# Editing a minibinder against a UrcA family protein

A leucine on a loop near the start of the target chain stands apart from the helices that form much of this binding site. The target is a UrcA family protein from Lichenibacterium ramalinae, possibly a single domain of it, and its partner is a helical minibinder of 88 residues. All structures and binding outcomes here are computer predictions, not measurements.

Target sequence: MALAAAPVAVQPANATPALSANDRRLVDLADAYEALDRRCNEHTAAHRYDHTSETDDEFDVLTTGFGPLEEECAVTPADSLVGVIAKARLCLSPTARGCADNEHAFSIADDLCRLQAMGGLHV

Starting binder: MNRKFKASLEVLRKMAEQGADSEEVGEAIVYLYRLFLKLGGTKEEFFSIAGEVYGLSPEEYARAMLEEFPDLLTEEEKEAFREYIEEQ

Here is the predicted structure of the unmutated complex.
């Protein structure tokens, strides 16, 4: 058995603490990345057979939005598993760019190790 | 890369033991798997690393993921896991 957690347990969590500012931001970044991805896909579909310098410029402007989201994600520490999952959502987007800064966007392992070292109780 | 992923899985195992939400833990495991592949790892390497964390063989670990997280895996992922298991 790889995981011993009982699937029938109602969440044993102690409640519903509000997300930390970092975790809220990470969720917002992942949502924004996915929304930008959808806009890019819609643009491509709308102009599949209609490439002009204007439509190409519009697409280029859209794609400039991914880098800042990736950069902020990489430097925003996750304070809980919710933030870790949000960071992973962004990093796994099919459009996520394979630039040199992707290692910074993939800081999930560093966040988990930091959370463990801090005892996992701080948020 | 492998040491970071192993450490991450060890943290997730401890969180599950401490009562973390099983769906969140499972989701995190599946995302780590996908990220491992995106960064150039293989599913066989992931199953070996994760198996070490849980004291399972790679085959046993792959089977456990199929059994515990079927709704979190895509049909393509489930098929790849089944093929791996059958080849063992």
């Amino acid at each position: 058995m790889a995981l011993a957690a009982a699937p029938v347990a109602v969440q044993p969590a102690n409640a519903t603490p509000a997300l930390s500012a970092n975790d809220r931001r990470l969720v917002d970044l992942a949502d924004a990345y996915e929304a930008l991805d959808r806009r890019c896909n819609e643009h491509t579909a709308a102009h599949r057979y209609d490439h002009t310098s204007e439509t190409d410029d519009e697409f280029d402007v859209l794609t400039t939005g991914f880098g800042p989201l990736e950069e902020e994600c990489a430097v925003t520490p996750a304070d809980s598993l919710v933030g870790v999952i949000a960071k992973a959502r962004l990093c796994l987007s099919p459009t996520a760019r394979g630039c040199a800064d992707n290692e910074h966007a993939f800081s999930i392992a560093d966040d988990l190790c930091r959370l463990q070292a801090m005892g996992g109780l701080h948020v | 890369m492998n040491r970071k992923f192993k450490a991450s899985l060890e943290v997730l195992r401890k969180m599950a033991e401490q009562g973390a939400d099983s769906e969140e833990v499972g989701e995190a495991i599946v995302y780590l798997y996908r990220l491992f592949l995106k960064l150039g790892g293989t599913k066989e390497e992931f199953f070996s690393i994760a198996g070490e964390v849980y004291g399972l063989s790679p085959e046993e670990y792959a089977r456990a993921m199929l059994e515990e997280f079927p709704d979190l895996l895509t049909e393509e992922e489930k098929e790849a896991f089944r093929e791996y298991i059958e080849e063992q």

That leucine, the target's Leu3, initially meets the binder's Tyr54, Glu68 and Phe69. The binder's first helix lies against target residues Leu81, Ala109, Asp110, Leu112 and Gln116, while its second follows the target from Leu81 to Leu92. Each mutant edits the incumbent, the best binder so far, and is compared with it.

## Leucine 12 to glycine

Changing leucine 12 to glycine sends predicted binding sharply downward. Leu12, in the first helix, rests against the target's Leu81, whereas the mutant cannot be placed reliably on the target. Glycine probably both removes hydrophobic packing and loosens the helix. The starting design remains the incumbent.

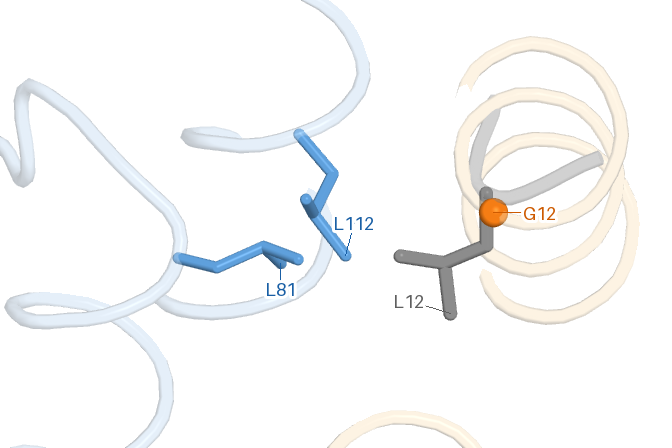
Leucine 12 to glycine beside target Leu81 and Leu112, with the old side chain gray, the new one orange and target residues blue. The close-ups each come from a single predicted structure, whose polar contacts are dashed; a bond that most other predictions lack is treated as absent in the text.

## Lysine 4 to arginine

When lysine 4 to arginine is introduced, predicted binding improves. This first-helix position keeps its salt bridge to the target's Asp110, and its packing shifts from target Ala109 to Phe106. Arginine's flat, charged end may suit a spot with both acidic and aromatic neighbors. This mutant becomes the incumbent.

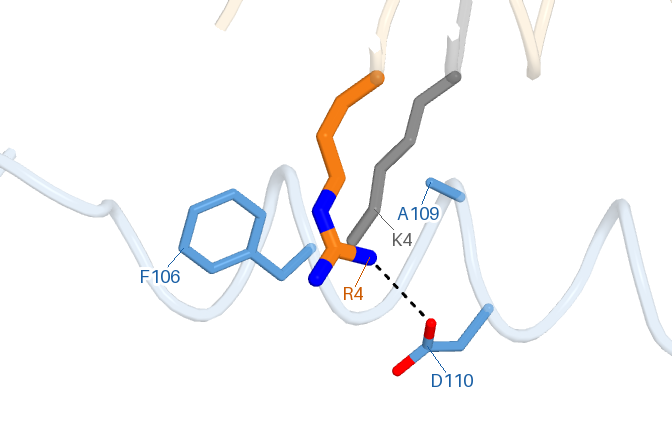
Lysine 4 to arginine, with target Phe106, Ala109 and Asp110.

## Arginine 34 to leucine

With arginine 34 to leucine, the binder is predicted to hold the target about as tightly. Both side chains reach from the second helix to the target's Leu92, suggesting that arginine's hydrocarbon stem already supplies what leucine offers. Arginine stays.

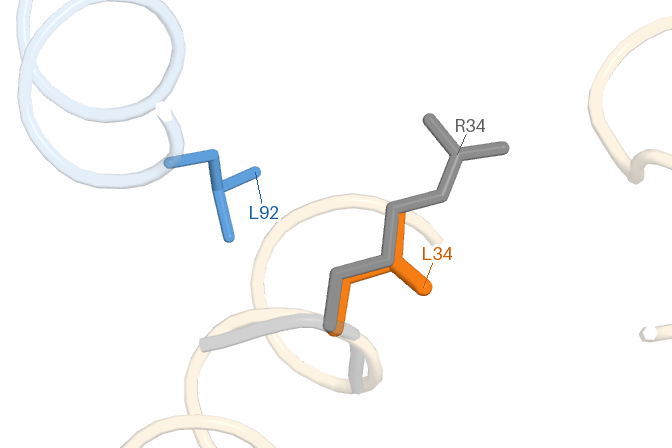
Arginine 34 to leucine, with target Leu92.

## Serine 22 to proline, glutamate 24 to leucine and tyrosine 61 to phenylalanine

Together, serine 22 to proline, glutamate 24 to leucine and tyrosine 61 to phenylalanine move predicted binding upward. Position 22, at the start of the second helix, still touches the target's Ala4, and position 61, in the fourth, still touches its Leu3. Where Glu24 meets only target Leu81 in the incumbent, Leu24 also reaches Val82 and Ile85. The binder's Glu17 gains contact with target Pro7.

Replacing a charge with hydrocarbon beside a hydrophobic patch is a plausible benefit, but no edit is tested alone, so none can claim the credit. All three are carried forward.

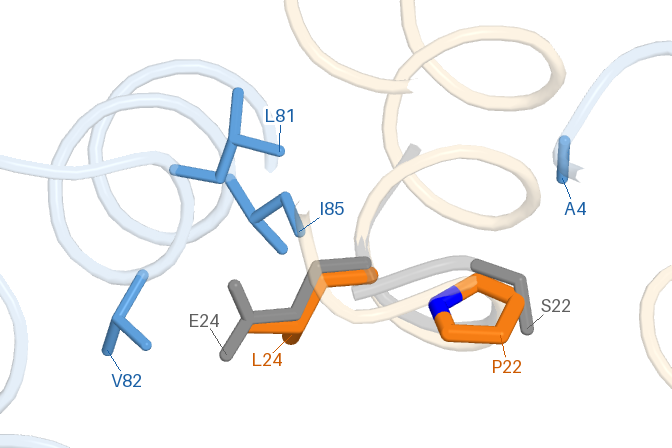
Glutamate 24 to leucine and serine 22 to proline, with target Ala4, Leu81, Val82 and Ile85.

## Serine 8 to threonine, leucine 12 to methionine and leucine 24 to isoleucine

When serine 8 to threonine, leucine 12 to methionine and leucine 24 to isoleucine enter together, predicted binding is greatly weakened. Glancing contacts in the first helix become fuller: Thr8 meets target Leu112, and Met12 meets target Leu81 and Leu112. Ile24, however, keeps target Leu81 while losing Val82 and Ile85. Elsewhere, binder Ala64 gains target Met1, and binder Val11 loses target Cys113.

Threonine and isoleucine branch close to the backbone and may fit these helices poorly, though the responsible edit cannot be singled out. None is kept.

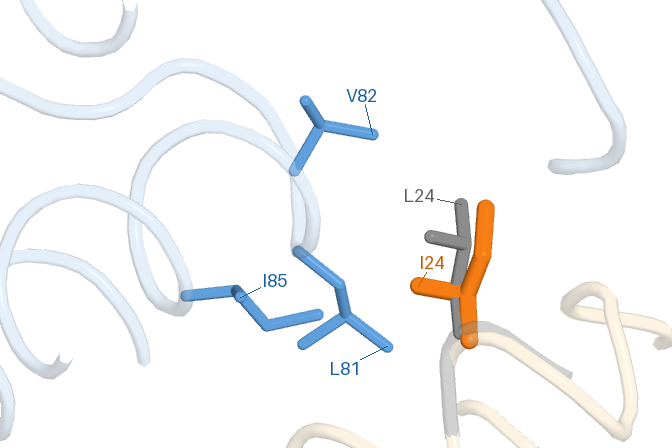
Leucine 24 to isoleucine, with target Leu81, Val82 and Ile85.

## Aspartate 21 to asparagine

With aspartate 21 to asparagine, the modelled binding is about as tight as before. Neither residue makes lasting contact with the target from this loop, which probably explains why removing the charge matters little. The incumbent stands.

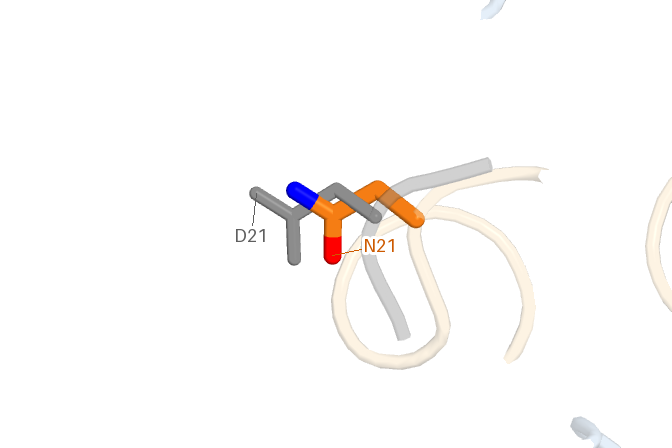
Aspartate 21 to asparagine, with no target residue near enough to draw.

## Glutamine 18 to threonine

Changing glutamine 18 to threonine leaves predicted binding level. Gln18, in the first helix, only grazes the target's Gly119 and Gly120, and the shorter threonine has no consistent partner. Binder Glu17 also loses target Pro7, so these contacts seem dispensable. The edit is dropped.

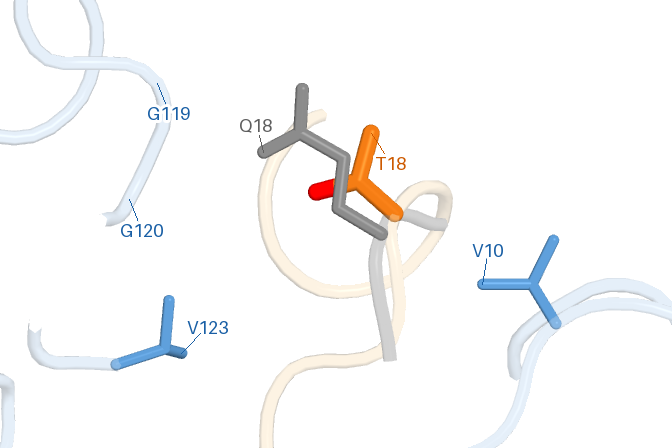
Glutamine 18 to threonine, with target Val10, Gly119, Gly120 and Val123.

## Phenylalanine 5 to histidine

When phenylalanine 5 to histidine is introduced, computed binding is essentially unchanged. Phe5 leans from the first helix onto the target's Ala105, which the smaller, more polar histidine merely brushes. That contact apparently contributes little. Phenylalanine remains.

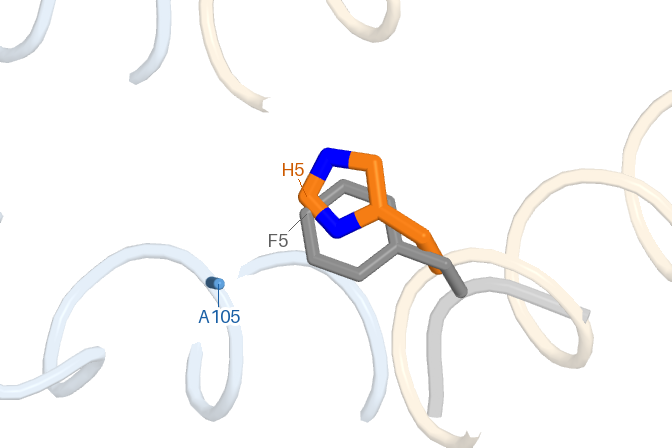
Phenylalanine 5 to histidine, with target Ala105.

## Alanine 16 to methionine

With alanine 16 to methionine, the binder is expected to bind about as tightly. This first-helix position still touches target Ala4, but binder Pro22 and Val25 lose that residue, and binder Glu17 loses target Pro7. The longer side chain may simply take over packing from its neighbors. Alanine is retained.

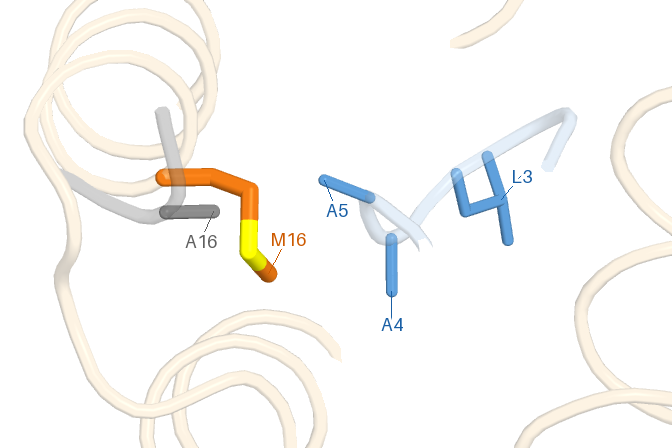
Alanine 16 to methionine, with target Leu3, Ala4 and Ala5.

## Valine 11 to phenylalanine

Changing valine 11 to phenylalanine moves predicted binding in neither direction. From the first helix, the ring meets the same target residues as valine: Leu112, Cys113 and Gln116. Binder Met15 gains target Leu115 and Gln116, and binder Leu56 gains target Met1, without evident benefit. The incumbent is unchanged.

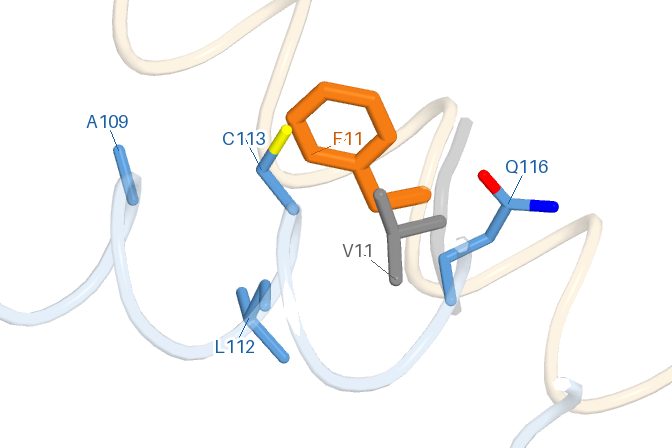
Valine 11 to phenylalanine, with target Ala109, Leu112, Cys113 and Gln116.

## Valine 11 to alanine

When valine 11 to alanine is introduced, predicted binding improves. Alanine keeps the target's Leu112 and Cys113 but gives up Gln116, while binder Met15 gains target Leu115 and Gln116.

Phenylalanine brings the same Met15 contacts and its bulk is tolerated, so neither those contacts nor simple crowding explains the gain. Alanine's strong preference for helices may contribute. This mutant becomes the incumbent.

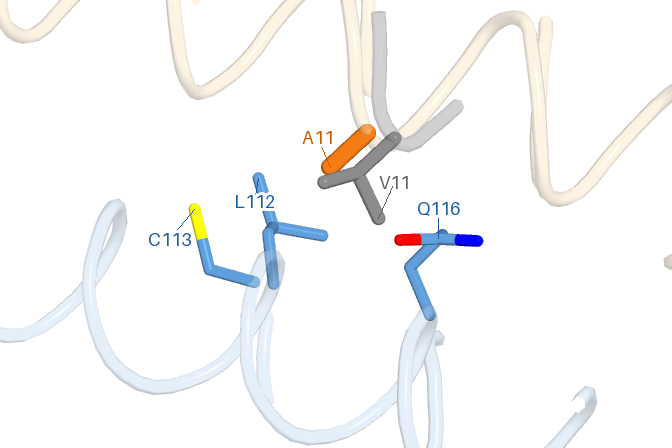
Valine 11 to alanine, with target Leu112, Cys113 and Gln116.

## Glutamate 27 to leucine

With glutamate 27 to leucine, predicted affinity stays about the same. Either residue lies against the target's Ile85 from the second helix, and binder Ala11 loses target Cys113 in the mutant. Unlike the same substitution at position 24, this one reaches no new partner, perhaps explaining why it adds nothing. Glutamate stays.

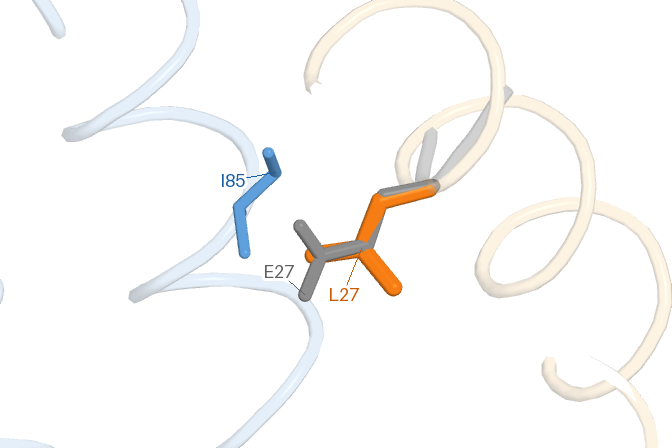
Glutamate 27 to leucine, with target Ile85.

## Tyrosine 31 to histidine

Changing tyrosine 31 to histidine produces no clear shift in predicted binding. Tyr31, in the second helix, spans the target's Ile85, Ala88, Arg89 and Leu92. Histidine keeps all but Ile85, and binder Ala11 again loses target Cys113. A smaller ring seems sufficient, but the edit is not adopted.

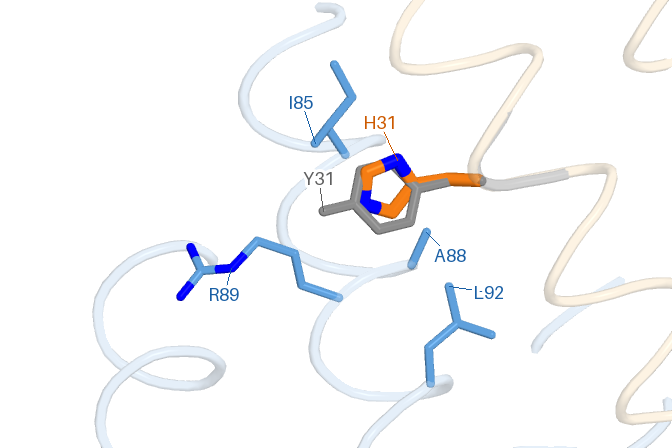
Tyrosine 31 to histidine, with target Ile85, Ala88, Arg89 and Leu92.

## Alanine 28 to glutamate

When alanine 28 to glutamate is introduced, predicted binding is severely weakened. Ala28, in the second helix, only skims the target's Ile85, yet the mutant has no dependable bound arrangement. Glutamate probably forces bulk and charge into a tight hydrophobic space, so a light contact need not mean spare room. Alanine remains.

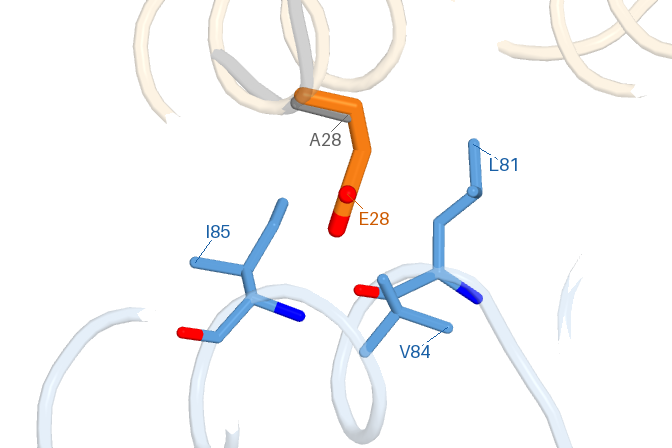
Alanine 28 to glutamate, overlaid on the incumbent's pose, with target Leu81, Val84 and Ile85.

## Glycine 26 to arginine

With glycine 26 to arginine, the binder is computed to bind about as tightly. Glycine hardly reaches the target's Ala4 from the second helix, whereas arginine settles against it. The cost of ordering a flexible side chain may offset that contact. The edit is set aside.

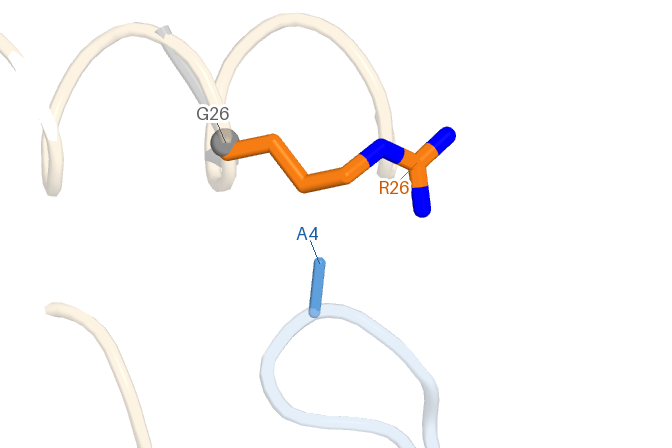
Glycine 26 to arginine, with target Ala4.

## Methionine 15 to leucine, alanine 16 to serine and tyrosine 54 to histidine

Together, methionine 15 to leucine, alanine 16 to serine and tyrosine 54 to histidine leave predicted binding level. In the first helix, Leu15 keeps target Leu115 and Gln116 but loses Leu81, and Ser16 trades packing against target Ala4 for a hydrogen bond to the backbone of target Ala5. In the third helix, His54 still touches target Leu3 but lacks tyrosine's hydrogen bond to its backbone.

Binder Arg4 also loses target Ala109, and binder Leu12 loses target Leu112. Gains and losses may cancel, or each may be small. None of these edits is kept.

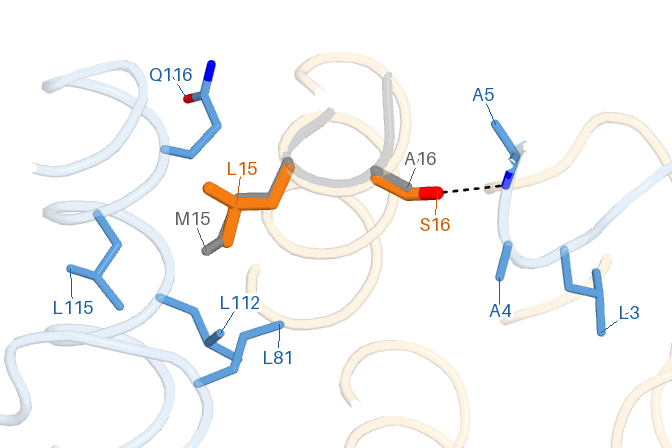
Methionine 15 to leucine and alanine 16 to serine, with target Leu3, Ala4, Ala5, Leu81, Leu112, Leu115 and Gln116.

## The resulting design

The best design overall carries lysine 4 to arginine, valine 11 to alanine, serine 22 to proline, glutamate 24 to leucine and tyrosine 61 to phenylalanine. Its predicted binding is far better than that of the starting design, and its interface is modelled with confidence.

Final binder: MNRRFKASLEALRKMAEQGADPELVGEAIVYLYRLFLKLGGTKEEFFSIAGEVYGLSPEEFARAMLEEFPDLLTEEEKEAFREYIEEQ

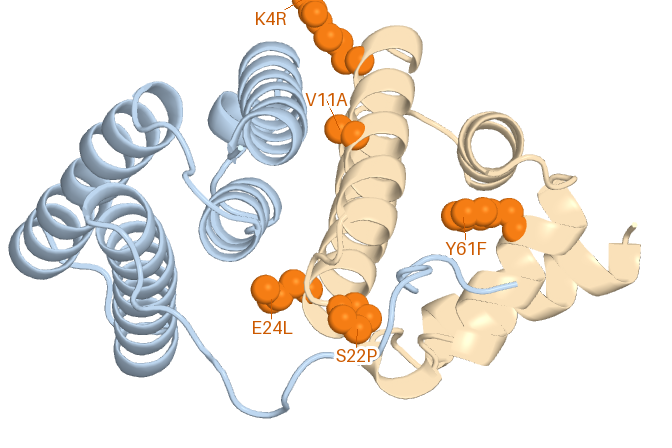
The final complex, with the target pale blue, the binder pale orange and side chains that differ from the start as orange spheres.

## What this target wants from a binder

The predictions favor hydrophobic cover for the target's Leu81, Val82, Ile85 and Leu112, supplied by the binder's Leu12, Met15 and Leu24. Support for Leu24 comes jointly with Pro22 and Phe61. On the first helix, the predictions prefer alanine at position 11 and arginine at position 4, which ends up against target Phe106 and Ala109 without its earlier salt bridge.

The binder's aromatic Tyr54, Phe61 and Phe69 gather around target Leu3, whose backbone forms hydrogen bonds with binder Tyr54 and Glu68. Binder Tyr31, Arg34 and Lys38 cover target Leu92, with histidine tolerated at 31 and leucine at 34.

The predictions argue against glycine at binder position 12, glutamate at 28, and the combination of Thr8, Met12 and Ile24. They give no reward for the larger side chains tried at 11, 16 or 26, and appear to favor a close nonpolar fit over added bulk.